# Side-chain replacements in a minibinder against a VRR-NUC domain-containing protein

The target is a VRR-NUC domain-containing protein from Candidatus Scalindua sp.

Target sequence: MKVEKNKLILSEAEIQHQIMEYLALIPKVVPKFWRQNTGAMKIEDRFIKFGETGTSDILGYMNDGKILAIEVKRPGENPTPEQLKFLRGIHKANGIAIIARRIEDVNMRLKMAGYLK

Starting binder sequence: QNEPAHTPEEIAFYATVMIGLIDTRPGVSDASVERQIDKVADLAMKSDGEFTDADSAAFREALRAIVKKVR

In silico complex, binder last:
């Protein structure tokens, strides 16, 4: 956590954590969710890739079986083309694809989709 | 303007996915929201090579409709 000019500035990981805590409060709407790890690791002279490029930070499923994908961004940051492609694929498959910079963004999208009042 | 390459339904889902990139809090000015819509539309066009000028216009209107609904 960083403090700048008497303000708390959240990292992407801290925003992810807040969203995870929020989802834990609505298990009747989102029965299951988890943090998805993706990336590459250099071992000796090789790169070991794990996970699919563009996979969202948080995955889960809704109470009706639709896949949930949440891509988390700090204010002023945008998804990569790969991240957008993944989210569009989720939505095209009748899943719930969300880009969020704060909890309120997730809540807004779940209301728009009819899962919350 | 170019003819649309996407259906209205496809444009609506692009807007639904990408609305999270727009700050719609009550304290944000209308001018700021419009600038954000412009940036998001540009991002959508760069990420989809089939996005025509007509698609972009429809996408901007779809975003404006969501903003009006959530504010």

Every structure and every effect on binding described here is a computational prediction, and none has been measured.

## Binder helix 1 at target P79 and I99

The first variant carries L21→G. Binder L21, in helix 1, rests against target P79 and I99 and forms a backbone hydrogen bond to target R101. The modelled interface deteriorates relative to the starting design, which remains the baseline. G21 only grazes target N78 and R101, and although binder G20 takes over the hydrogen bond, this apparently cannot make up for the lost nonpolar packing.

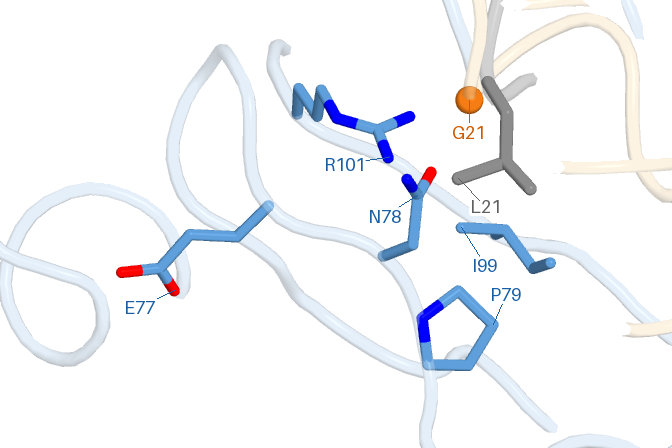
L21→G near target P79, I99 and R101, with the old side chain in gray, the new residue in orange and target residues in blue. Dashes in these pictures mark polar contacts in a single prediction; the discussion ignores those that don't recur across predictions.

L21→E + D48→T puts a charge at the same site and alters a binder loop residue that just reaches target R88. The modelled interface deteriorates sharply, with no reliable placement of the binder. A carboxylate is probably costly to bury against proline and isoleucine, though the two replacements are not tested separately.

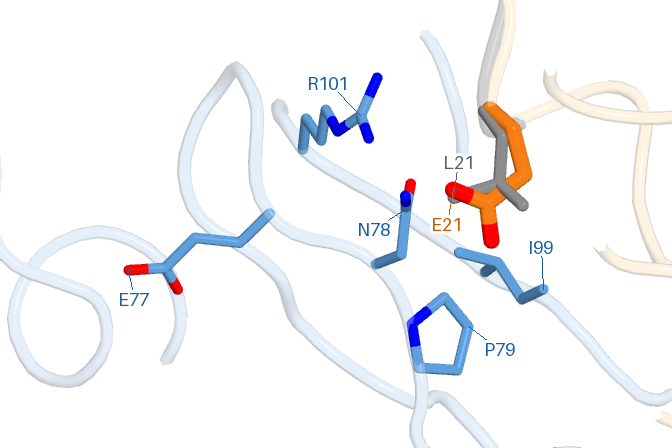
L21→E, overlaid on the baseline pose, near target P79, I99 and R101.

In Y14→F + L21→F, the leucine becomes aromatic, and binder Y14, which lies against target R88, loses its hydroxyl. Here too the modelled interface deteriorates greatly and the pose is uncertain. The ring may be too bulky for the space that leucine fills, but position 14 could also contribute.

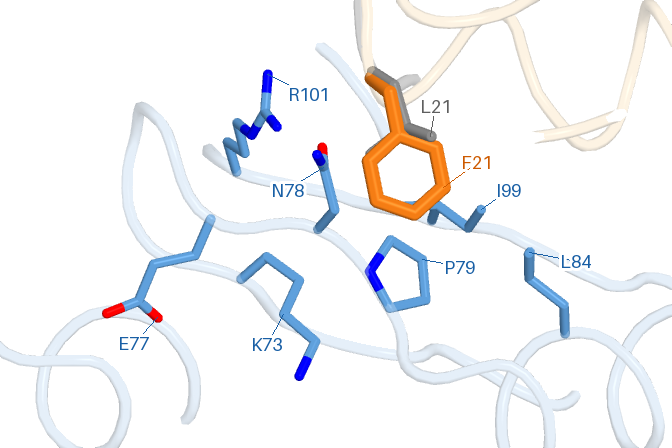
L21→F, overlaid on the baseline pose, near target P79, L84, I99 and R101.

## The target surface from P79 to H91

S47→Y replaces a serine in binder helix 2 that hydrogen-bonds to target R88. The modelled interface improves greatly, and this variant becomes the baseline. Y47 gives up that bond for one to the backbone of target P79 and lies against target T80, P81 and L84. The likely advantage is that tyrosine offers both a broad packing surface and a hydroxyl with enough reach to meet the target's main chain.

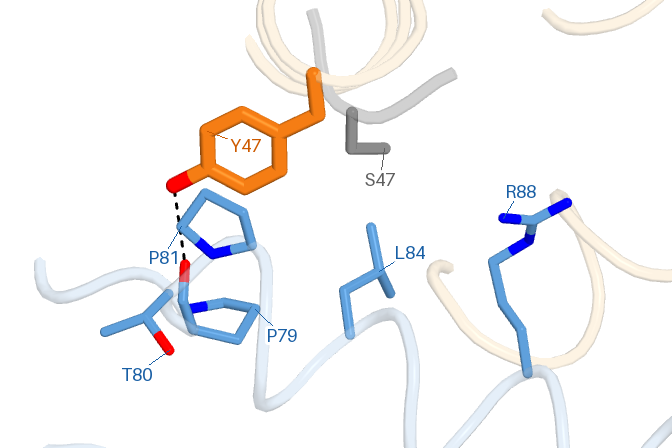
S47→Y with target P79, T80, P81, L84 and R88.

F13→D + M45→G changes a helix 1 phenylalanine that leans on target H91 and K92, and a helix 2 methionine with no lasting target contact. The modelled interface improves, and both replacements join Y47 in the baseline. D13 still touches H91 and now hydrogen-bonds to it. A small polar group plausibly suits this histidine and lysine patch, although an indirect effect of G45 cannot be excluded.

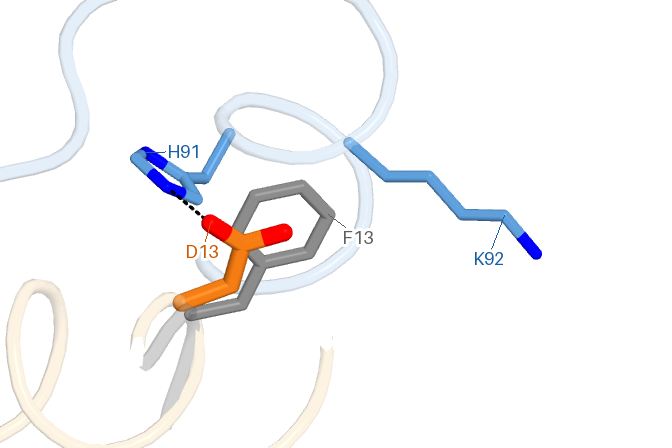
F13→D beside target H91 and K92.

G49→P + A62→R alters a loop position and a helix 3 position of the binder, neither in persistent contact with the target. The modelled interface is essentially unchanged, and the baseline stands. Binder T24 gains a contact with target M108, but neither new residue engages the target, which may be why so little happens.

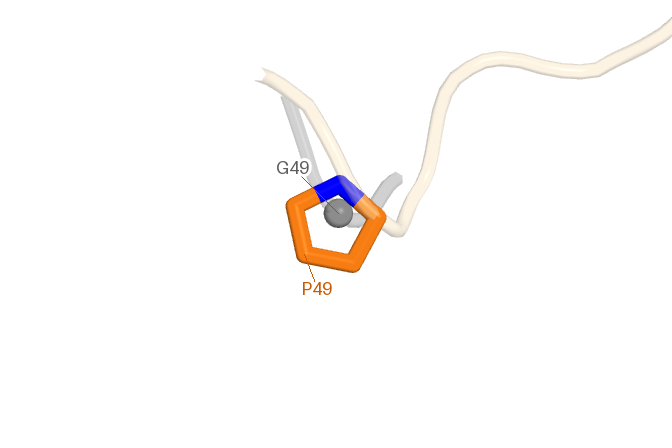
G49→P, with no target residue near enough to show.

## Binder helices 1 and 2 around target N78, L84 and I99

L21→N puts a polar amide in place of the leucine that covers target P79 and I99. The modelled interface deteriorates. N21 hydrogen-bonds to target N78 and R101, and the backbone of binder G20 also bonds to R101. Taken with the glycine result, this suggests that leucine's nonpolar fit is worth more here than added polar bonds.

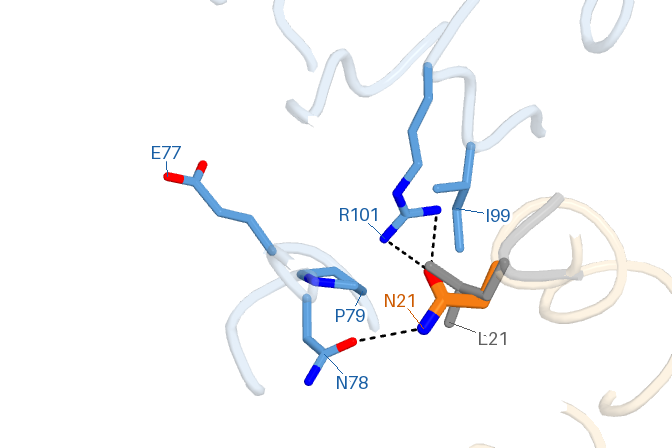
L21→N among target N78, P79, I99 and R101.

Y14→I + G20→V changes two residues of binder helix 1: in the baseline, Y14 lies on target L84 and R88, while G20 only brushes target I99 and D105. The modelled interface deteriorates severely, leaving no dependable pose. Valine may crowd a spot where glycine lets the helix approach closely, though the aromatic ring at 14 is lost at the same time.

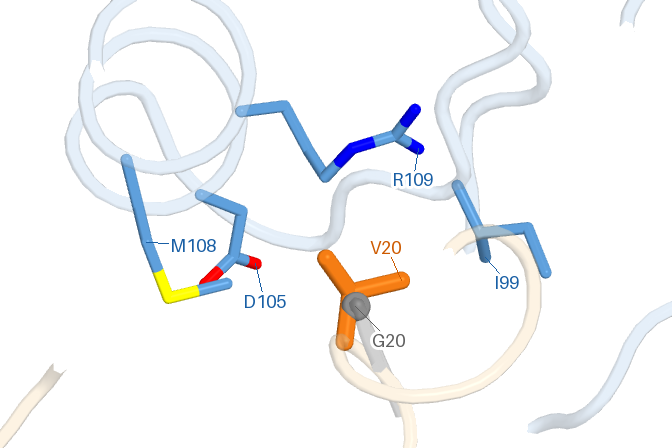
G20→V near target I99, D105, M108 and R109.

Y14→I + L43→F pairs the same isoleucine with a replacement in helix 2, where binder L43 touches target N78. This time the modelled interface deteriorates, but less severely. I14 retains only the R88 contact, and F43 spreads over target N78, P79 and L84. Binder Y47 meanwhile loses its hydrogen bond to P79 and its contact with T80, so the new ring may compete with it. The smaller setback also hints that V20 adds to the damage in the preceding variant.

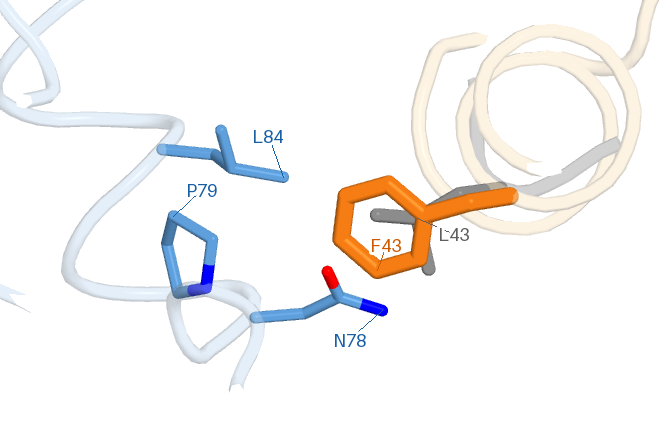
L43→F with target N78, P79 and L84.

## The target helices bearing H91 and M112

D48→E + V70→M lengthens a binder loop residue that has no regular partner and a helix 3 valine that meets target M108 and M112. The modelled interface deteriorates. E48 forms a salt bridge with target R88 and M70 keeps both methionine contacts, but binder I19 no longer reaches M108. The longer side chain at 70 may displace I19, at a cost the salt bridge does not repay.

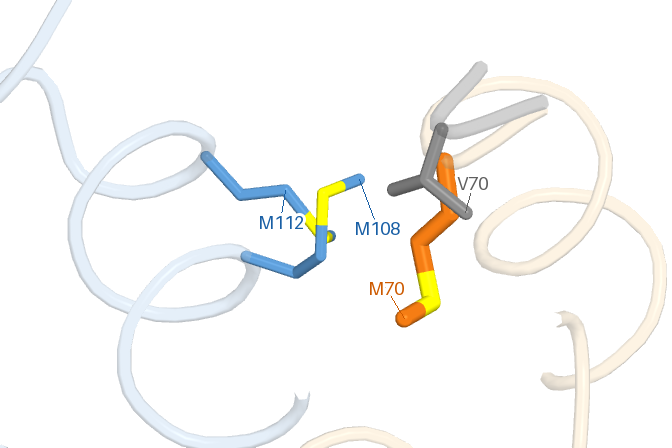
V70→M beside target M108 and M112.

D13→Y + V17→W brings two large rings into helix 1, where binder D13 bonds to target H91 and binder V17 nestles against target L87, R88 and H91. The modelled interface deteriorates markedly, and the binder cannot be placed with confidence. Tryptophan is probably too large for the valine's site, and losing the aspartate may add to the cost.

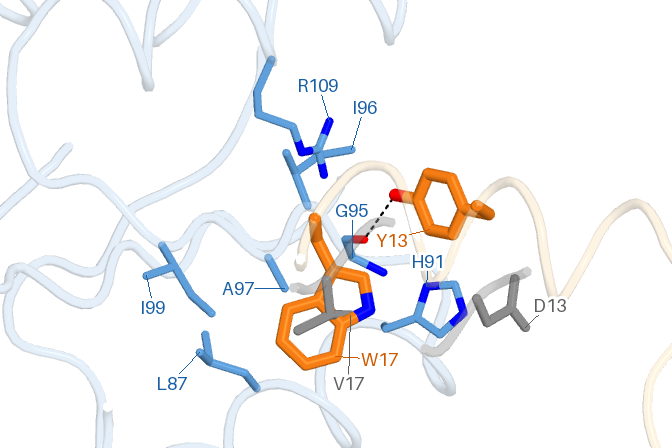
D13→Y + V17→W near target L87, H91, A97, I99 and R109.

T7→S + I66→L makes two conservative replacements, one at a binder loop residue without a stable target contact and one at a helix 3 residue that touches target M112. The modelled interface deteriorates steeply, and no trustworthy pose emerges. The baseline contacts do not explain so large an effect.

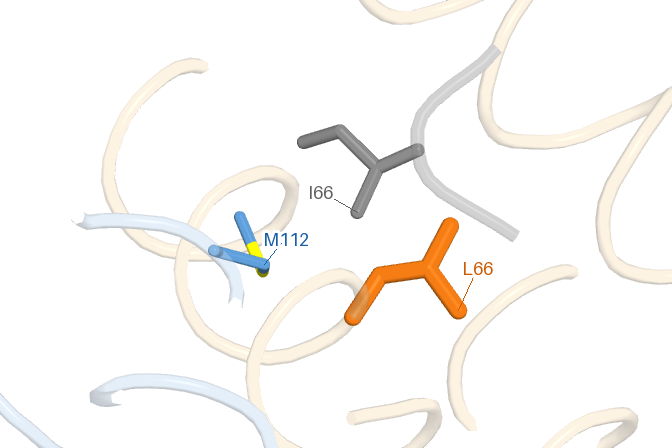
I66→L, overlaid on the baseline pose, beside target M112.

## Binder helix 2 and the loop before it

V33→I adds one carbon to a helix 2 residue that does not consistently touch the target. The modelled interface stays about the same, and the replacement is not carried forward. I33 likewise finds no target partner, which fits the neutral result.

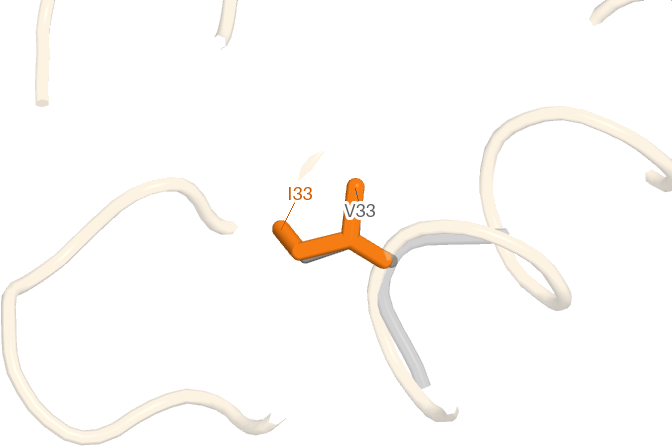
V33→I, with no target residue close enough to appear.

Y47→H + F59→L shrinks the binder tyrosine that bonds to target P79 and covers T80, P81 and L84, along with a helix 3 residue outside the interface. The modelled interface deteriorates. H47 holds on to P81 and L84 but loses T80 and the hydrogen bond. Histidine seems too short to do tyrosine's job, although L59 might also disturb the binder's own packing.

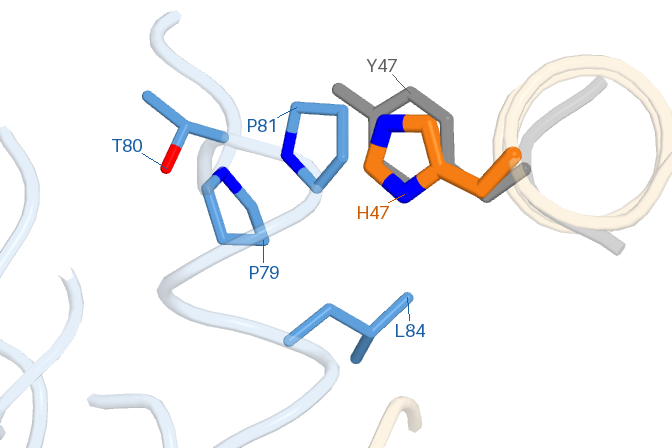
Y47→H with target P79, T80, P81 and L84.

T24→V exchanges a hydroxyl for a methyl group on a binder loop residue that skims target M108. The modelled interface shows no appreciable change, so the baseline is retained. V24 meets M108 just as lightly, presumably too lightly for the added nonpolar character to matter.

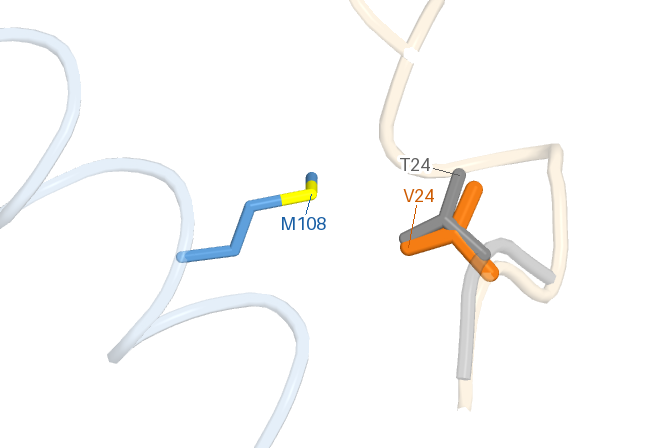
T24→V near target M108.

## The middle of binder helix 1

In T16→I + M18→R, the binder threonine being replaced touches target H91 and bonds through its backbone to target R109, and the methionine rests on target L84. The modelled interface deteriorates strongly. I16 keeps the threonine's contacts and adds packing against target R109 and M112. R18 still meets L84 but sits close to the positive charge of target R88, which loses its contact with binder V17. Repulsion between the arginines is a likely cause, though it is not isolated.

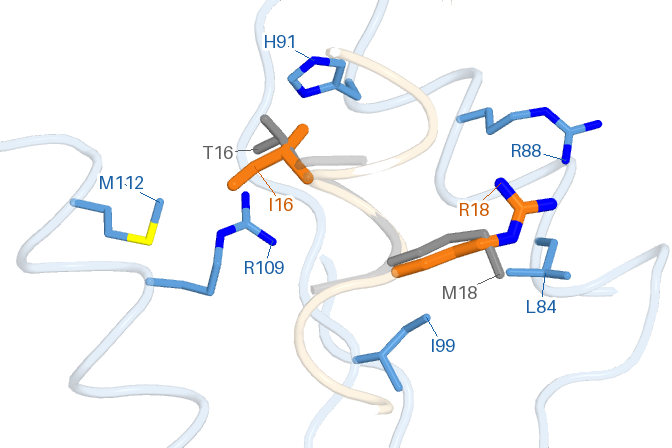
T16→I + M18→R with target L84, R88, H91, R109 and M112.

D13→N + V17→W neutralizes the binder aspartate bonded to target H91 and enlarges the valine seated on target L87, R88 and H91. The modelled interface deteriorates greatly, with no credible pose. Both W17 variants fare this way whether the change at 13 is drastic or mild, which points to the bulk of tryptophan, although both also remove D13.

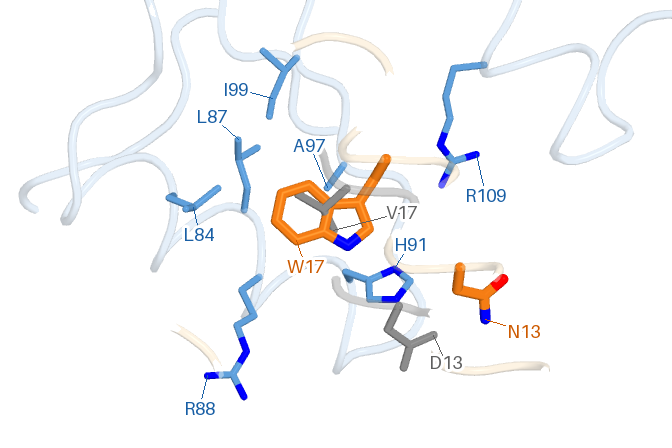
D13→N + V17→W near target L84, L87, R88, H91 and I99.

## The interface as a whole

The best design carries F13→D + M45→G + S47→Y. Its modelled interface is greatly improved over the start and is predicted with confidence.

Final binder sequence: QNEPAHTPEEIADYATVMIGLIDTRPGVSDASVERQIDKVADLAGKYDGEFTDADSAAFREALRAIVKKVR

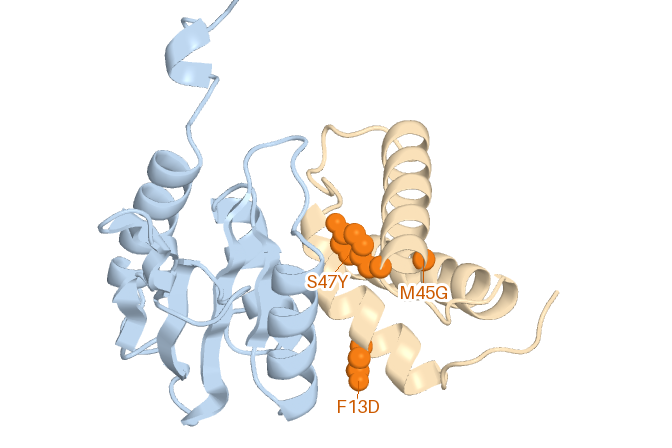
The final complex, with the target in pale blue, the binder in pale orange and the side chains that differ from the start as orange spheres.

The predictions favor a binder whose first helix presents a closely fitted, largely nonpolar face. Leucine at 21 covers target P79 and I99, a compact valine at 17 meets target L87, R88 and H91, and binder Y14 and M18 lie on target L84, with glycine at 20 probably allowing a close approach. The clearest predicted gain is tyrosine at 47, which packs along target T80, P81 and L84 while bonding to the P79 backbone. A small hydrogen-bonding residue such as aspartate at 13 appears to suit target H91. Binder I19, I66 and V70 supply branched aliphatic contacts to target M108 and M112, and binder D23 forms a salt bridge with target R102.

The predictions disfavor removing the side chain at 21 or making it polar. On the less certain evidence of paired replacements, they also disfavor extra bulk at 17, 20, 21, 43 or 70, a positive charge at 18 near target R88, smaller side chains at 14 or 47, and leucine at 66. New hydrogen bonds or salt bridges bring no net predicted benefit in the variants that give up established nonpolar packing at binder L21 or I19.